Fitting a helical minibinder to a hydrogenase subunit

This site on Fe-S-cluster-containing hydrogenase component 2, from Bacillota, poses a mixed chemical problem. Nonpolar helical side chains lie among loops that expose backbone groups and charges of both signs. A binder has to cover the greasy parts while making up for any water it strips from the polar ones.

Target sequence: MIPGVVKVLTNARACQGCRACEAVCSLKHYGVVNPNATGVKITEGKAPGKFAQTICQQCIDMPCAAVCPVEAIQKDGFTGAVAILDTCTGCGACVEACPIHAIRMADVADQVRAIKCDLCGGIPECVAICPRQALSW

Starting binder, 75 residues: REELKRIKKRNYKLILEHHKFAKEQFRKLDKLDEDSEEYDELYEYYMKENRKFEYKDAKIREEYEEEVRKLEAQN

Predicted starting complex, target first:
């Protein structure tokens, strides 16, 4: 058991695909609902009606940070979250480096940048909005 | 700048409406046998309604982006 590990946990069996978590994530971070600019992504699984939740697992070894050429990916000392800073140049190297593909590129405010979960500064909005408790922390 | 805030607030209200709708449908689905025809019918209705909420979100994003363009043109 790793209590206090700071990351959002998923329970795919509980998810029924409403995507409220995506909506609140983008609205909170970027001002408007934008399904391309979310740190959590809901995808339909292999069977109809089954859904997968992809969200950064806050890896200790930080493979995304290791490949960032401008060192834009850093661990927040207060929350422990691995965050992508505004110095991101939009190169996409971290997308390929992530073993679970939890990082995506999106155009936000006329700038292409990498997008991933940063735990919302300690209170994940996606956990709070999920009506099925498919996300926890 | 005030209009952008109003658009964001309207988008948040839509998120809450979607959340309330989803919670109600989940309660109904939880009472049904997952293998039943009734479950399948309600689930398809739920997925159809989700697409309507997604469409409304996209329309609000179009409004937001148009308002940004209007504000930039005033310079």
């Amino acid at each position: 058991m790793i209590p206090g590990v700071v990351k959002v946990l998923t329970n795919a069996r509980a998810c029924q695909g409403c995507r409220a978590c995506e909506a609140v994530c983008s609205l909170k971070h970027y001002g408007v609902v934008n399904p391309n600019a979310t740190g959590v992504k809901i995808t339909e699984g292999k069977a109809p009606g089954k859904f997968a939740q992809t969200i950064c697992q806050q890896c200790i070894d930080m493979p995304c940070a290791a490949v960032c050429p401008v060192e834009a990916i850093q661990k927040d000392g207060f929350t422990g979250a691995v965050a992508i800073l505004d110095t991101c140049t939009g190169c996409g190297a971290c997308v390929e480096a992530c073993p679970i593909h939890a990082i995506r590129m999106a155009d936000v405010a006329d700038q292409v940048r990498a997008i991933k979960c940063d735990l919302c500064g300690g209170i994940p909005e996606c956990v709070a909005i999920c009506p099925r408790q498919a996300l926890s922390w | 700048r005030e209009e952008l805030k109003r658009i964001k607030k309207r988008n948040y209200k839509l998120i809450l409406e979607h959340h309330k709708f989803a919670k109600e449908q989940f309660r109904k689905l939880d009472k049904l046998d997952e293998d039943s025809e009734e479950y399948d019918e309600l689930y398809e209705y739920y997925m159809k309604e989700n697409r309507k909420f997604e469409y409304k979100d996209a329309k609000i994003r179009e409004e937001y982006e148009e308002e940004v363009r209007k504000l930039e043109a005033q310079n």

All structures and binding outcomes here are computed predictions, with nothing measured in an experiment. The binder meets the target with two helices. Each trial makes one substitution in the best binder so far, called the template, and is judged against it.

Trial 1. What does Asp30Asn do in the binder's first helix?

Result: Predicted binding is much weaker. Asp30 forms a salt bridge with target Arg132, and with asparagine the binder has no reliable placement. The two side chains are similar in size, so the lost negative charge is the likely cause.

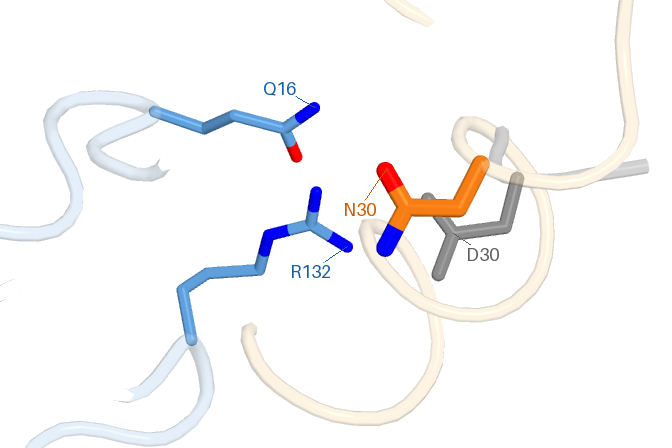
Asp30Asn overlaid on the template pose near target Gln16 and Arg132, with the old side chain gray, the new one orange and target residues blue. In every panel, a dashed line is a polar contact in that particular model; the discussion ignores those that don't recur across predictions.

Trial 2. How does Arg61Met fare in the second helix?

Result: It is predicted to be very harmful. Arg61 lies against target Val32 and Asn34 and hydrogen-bonds to the backbone of Val33. The variant's pose is uncertain, perhaps because methionine offers a flexible chain without arginine's charged, hydrogen-donating tip.

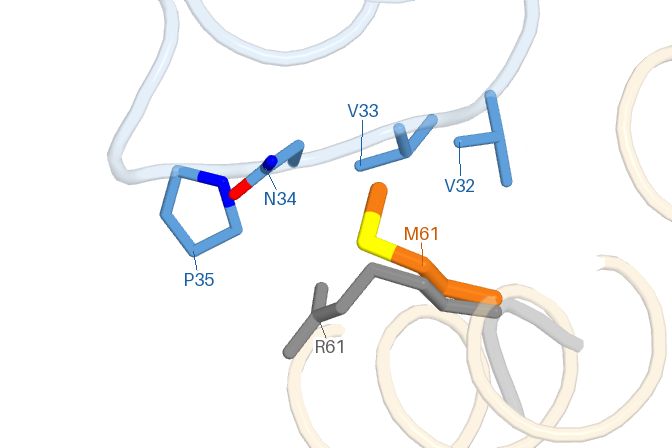
Arg61Met on the template pose, with target Val32, Val33, Asn34 and Pro35.

Trial 3. What happens with Leu29Ala in the first helix?

Result: Predicted binding is weaker. Leu29 has no consistent target contact, yet the variant cannot be placed with confidence. The contacts do not explain this, though leucine may support the binder's own fold.

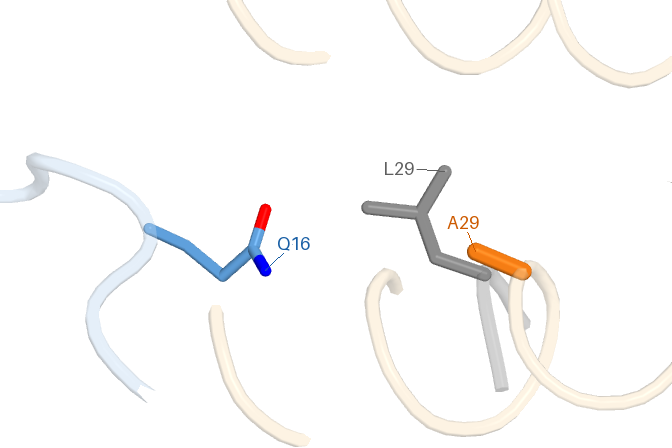
Leu29Ala beside target Gln16.

Trial 4. Does Tyr43His, in the second helix, change anything?

Result: Predicted binding is about the same, and the template stays. Tyr43 rests on target Gly49 and Phe51, whereas histidine only grazes them and Gln16. Tyrosine's closer fit apparently brings little net benefit.

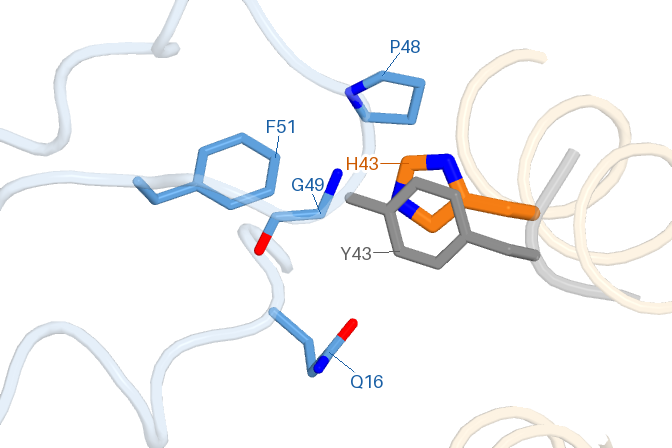
Tyr43His with target Gln16, Pro48, Gly49 and Phe51.

Trial 5. What follows from Phe26Asp in the first helix?

Result: The substitution is predicted to be harmful. Phe26 sits against target Gln16, Pro131 and Arg132, and the variant has no dependable pose. Despite the nearby arginine, a short, charged side chain seems a poor replacement for a broad nonpolar one.

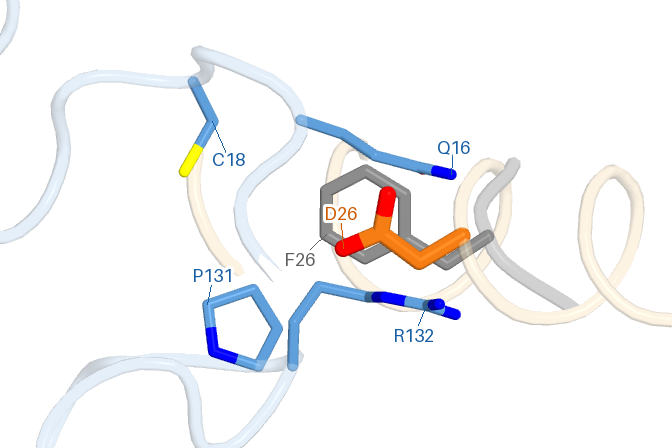
Phe26Asp on the template pose, with target Gln16, Cys18, Pro131 and Arg132.

Trial 6. What about Leu29Val?

Result: It is predicted to be harmless, with no real gain, and is not kept. Valine brushes target Gln16, and binder Tyr43 gains a hydrogen bond to the backbone of target Gly49. Set beside the alanine result, this suggests that position 29 needs some nonpolar bulk.

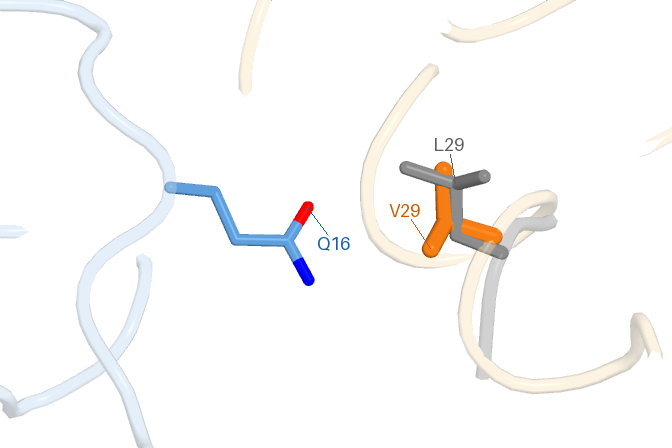
Leu29Val beside target Gln16.

Trial 7. What does Glu72Lys do near the end of the second helix?

Result: Predicted binding is stronger, and this variant becomes the template. Glu72 holds a negative charge close to target Asp110. Lysine reverses that charge and hydrogen-bonds to the backbone of target Ala109. Relief of repulsion and the new bond may both contribute.

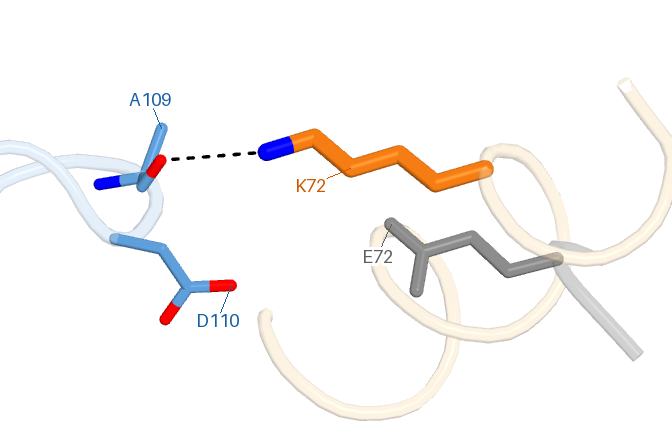
Glu72Lys with target Ala109 and Asp110.

Trial 8. How does Phe26Trp compare?

Result: Predicted binding hardly moves, so phenylalanine stays. Tryptophan keeps the contact with target Gln16 but gives up Pro131 and Arg132. Binder Ala22 replaces Tyr46 in packing against target Cys18, and binder Lys72 loses its hydrogen bond. The larger ring seems to be accommodated by trading contacts.

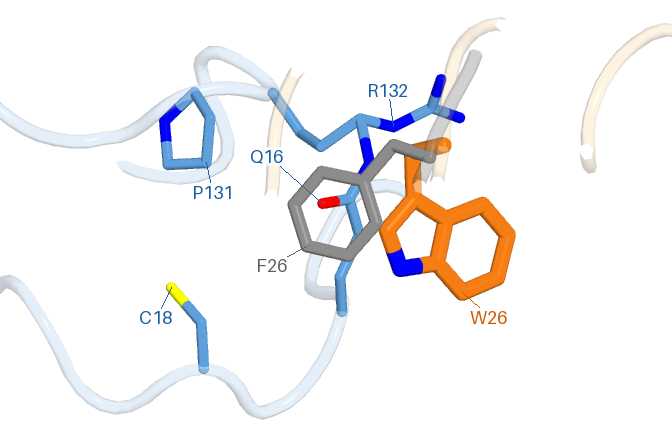
Phe26Trp with target Gln16, Cys18, Pro131 and Arg132.

Trial 9. Does Tyr39Gln, in the second helix, matter?

Result: It is predicted to be harmless but no better, and the template stands. Tyr39 only skims target Gln16, and glutamine makes no lasting contact, so there is probably little to lose.

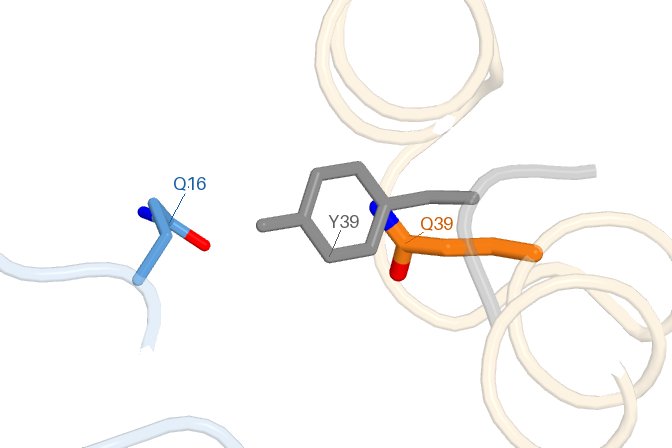
Tyr39Gln beside target Gln16.

Trial 10. What comes of Arg61Trp?

Result: Predicted binding is far weaker. In this template Arg61 presses against target Val32 and Asn34, while the variant finds no convincing pose. A rigid, uncharged ring apparently cannot stand in for arginine along this loop.

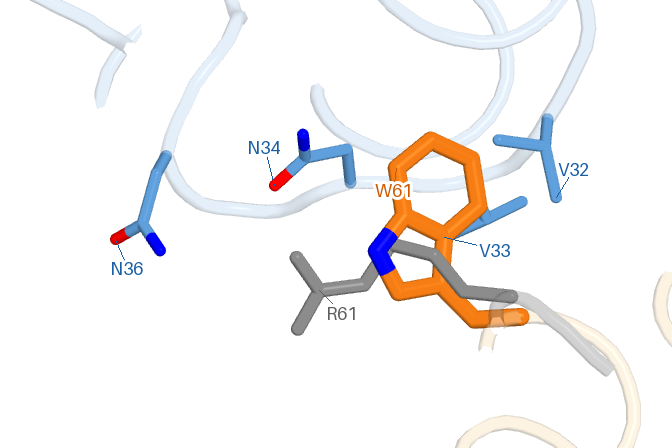
Arg61Trp on the template pose, with target Val32, Val33, Asn34 and Asn36.

Trial 11. How does Phe26Asp fare now that the binder carries Lys72?

Result: It is predicted to be very harmful. Without the ring that covers target Gln16, Pro131 and Arg132, the binder's placement is again uncertain. The lysine does not appear to compensate.

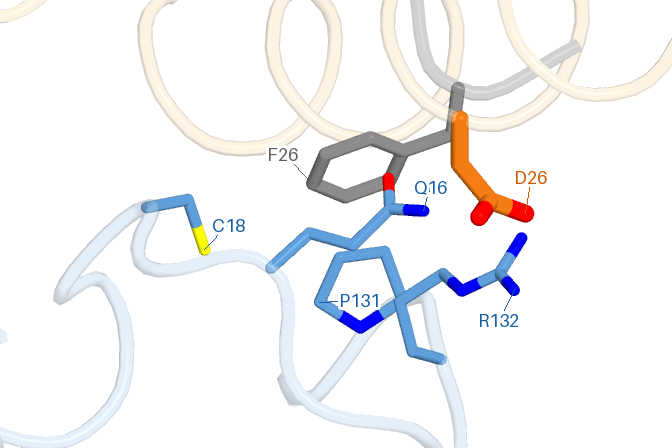
Phe26Asp on the template pose, near target Gln16, Cys18, Pro131 and Arg132.

Trial 12. What is the effect of Ile15Val in the first helix?

Result: Predicted binding is essentially unchanged, and isoleucine stays. Ile15 nestles among target Ala23, Val24, Leu27 and Val33, while the shorter valine retains only Ala23. A salt bridge from binder Glu54 to target Arg19 also disappears. The contacts do not explain why these losses cost so little.

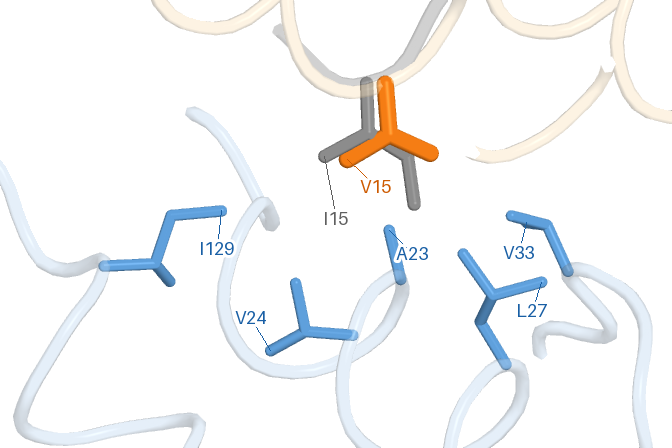
Ile15Val with target Ala23, Val24, Leu27, Val33 and Ile129.

Trial 13. What happens with Tyr43Phe?

Result: Predicted binding is much stronger, and Phe43 joins the template. Both rings rest on target Gly49 and Phe51, so the gain involves no new partner. Tyrosine's hydroxyl may be costly to take out of water at this nonpolar spot, which would also fit the lack of gain from polar histidine.

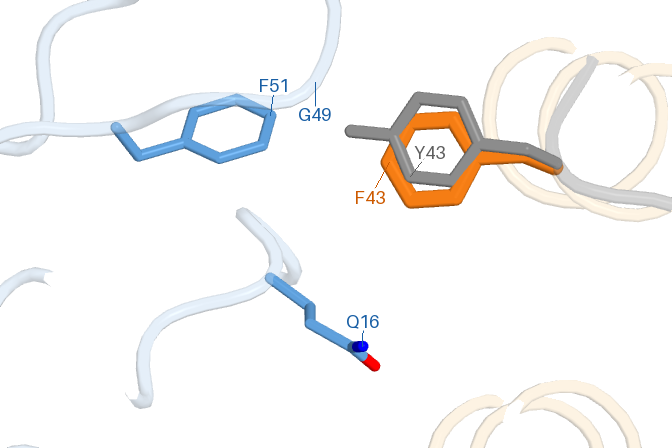
Tyr43Phe with target Gln16, Gly49 and Phe51.

Trial 14. What does Arg61Glu do?

Result: This charge reversal is predicted to be very harmful. Arginine's fit against target Val32 and Asn34 gives way to an unresolved pose. Glutamate is both shorter and negative, and either difference could matter.

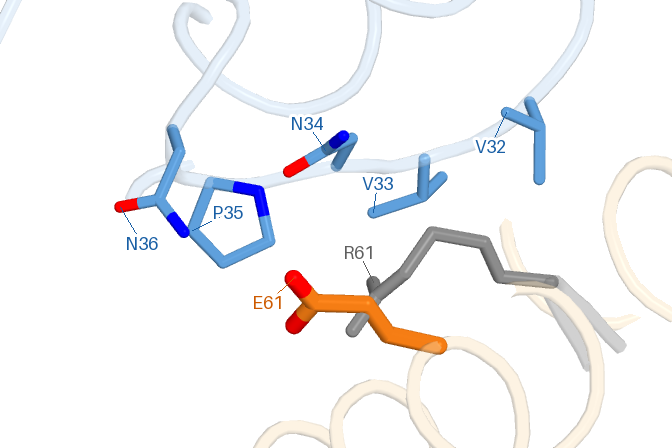
Arg61Glu with target Val32, Val33, Asn34, Pro35 and Asn36.

Trial 15. How does Asp57Glu fare in the second helix?

Result: Predicted binding is weaker. Both acids lean on target Val33, and binder Tyr46 even gains contact with target Gln16. The contacts leave the loss unexplained, although the extra methylene may position the charge less well.

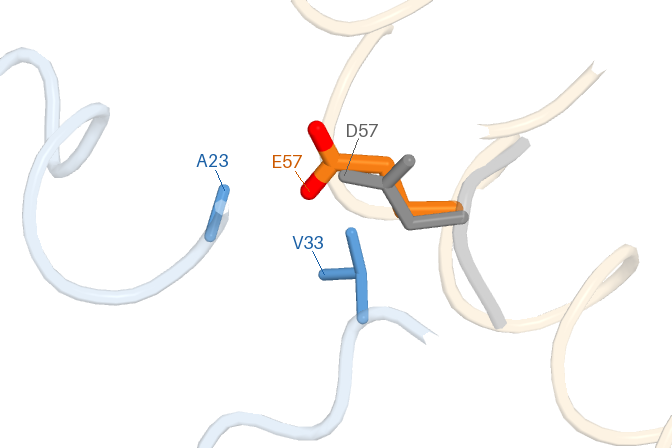
Asp57Glu with target Ala23 and Val33.

Trial 16. What about Phe26Met?

Result: It is predicted to be helpful and is carried forward. Methionine touches target Gln16, Cys18, Pro131 and Arg132, just as phenylalanine does in this template, and binder Tyr46 adds contact with target Gln16. A flexible nonpolar chain may follow these loops better than a ring.

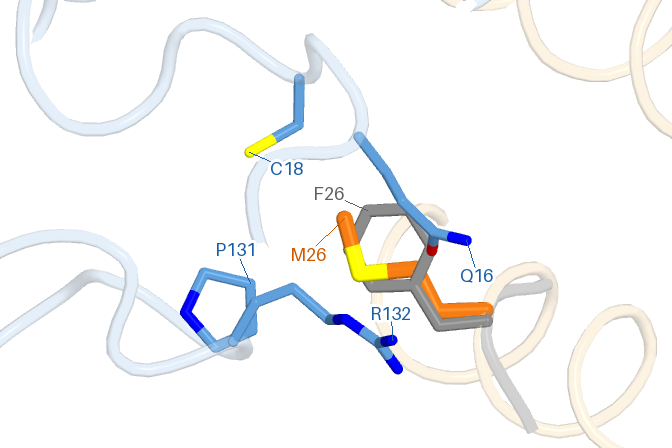
Phe26Met with target Gln16, Cys18, Pro131 and Arg132.

Trial 17. What follows from Arg61Asn?

Result: Predicted binding is far weaker, so arginine stays. Arg61 here contacts target Val32 and Asn34 and hydrogen-bonds to the Val33 backbone, while the variant cannot be placed reliably. Asparagine can donate hydrogen bonds too, so reach or positive charge probably matters as well.

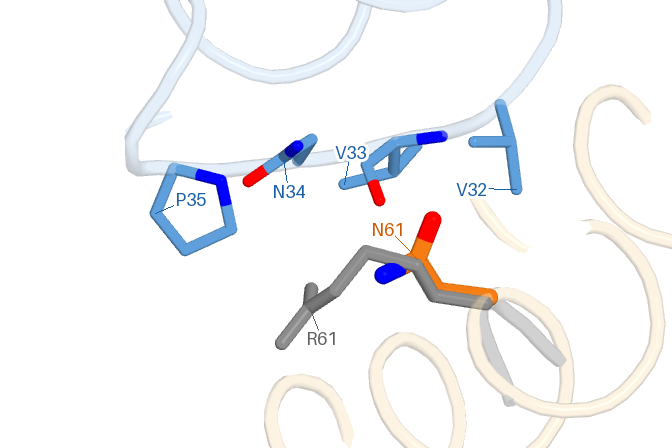
Arg61Asn on the template pose, with target Val32, Val33, Asn34 and Pro35.

The best design overall carries Phe26Met + Tyr43Phe + Glu72Lys. Its interface is modelled with confidence, and its predicted binding is much stronger than that of the start.

Final sequence: REELKRIKKRNYKLILEHHKFAKEQMRKLDKLDEDSEEYDELFEYYMKENRKFEYKDAKIREEYEEEVRKLKAQN

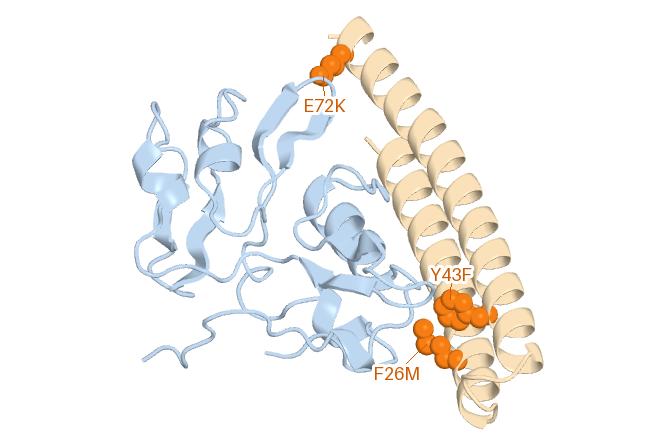
The final complex, with the target pale blue, the binder pale orange and side chains that differ from the start as orange spheres.

Against this target, the predictions favor nonpolar side chains at two spots: methionine at binder position 26, against target Gln16, Cys18, Pro131 and Arg132, and phenylalanine at 43, against target Gly49 and Phe51. They also favor well-placed charges, with aspartate at 30 facing target Arg132, arginine at 61 along target Val32 to Asn34, and lysine at 72 near target Ala109 and Asp110. Binder Ile15 covers the nonpolar patch around target Ala23, though valine is tolerated, and position 29 accepts leucine or valine.

The predictions argue against neutralizing binder Asp30, lengthening Asp57 to glutamate, shrinking Leu29 to alanine, or placing an acid at 26 or 72. The most consistent warning concerns binder Arg61, where all four replacements tried are predicted to weaken binding greatly.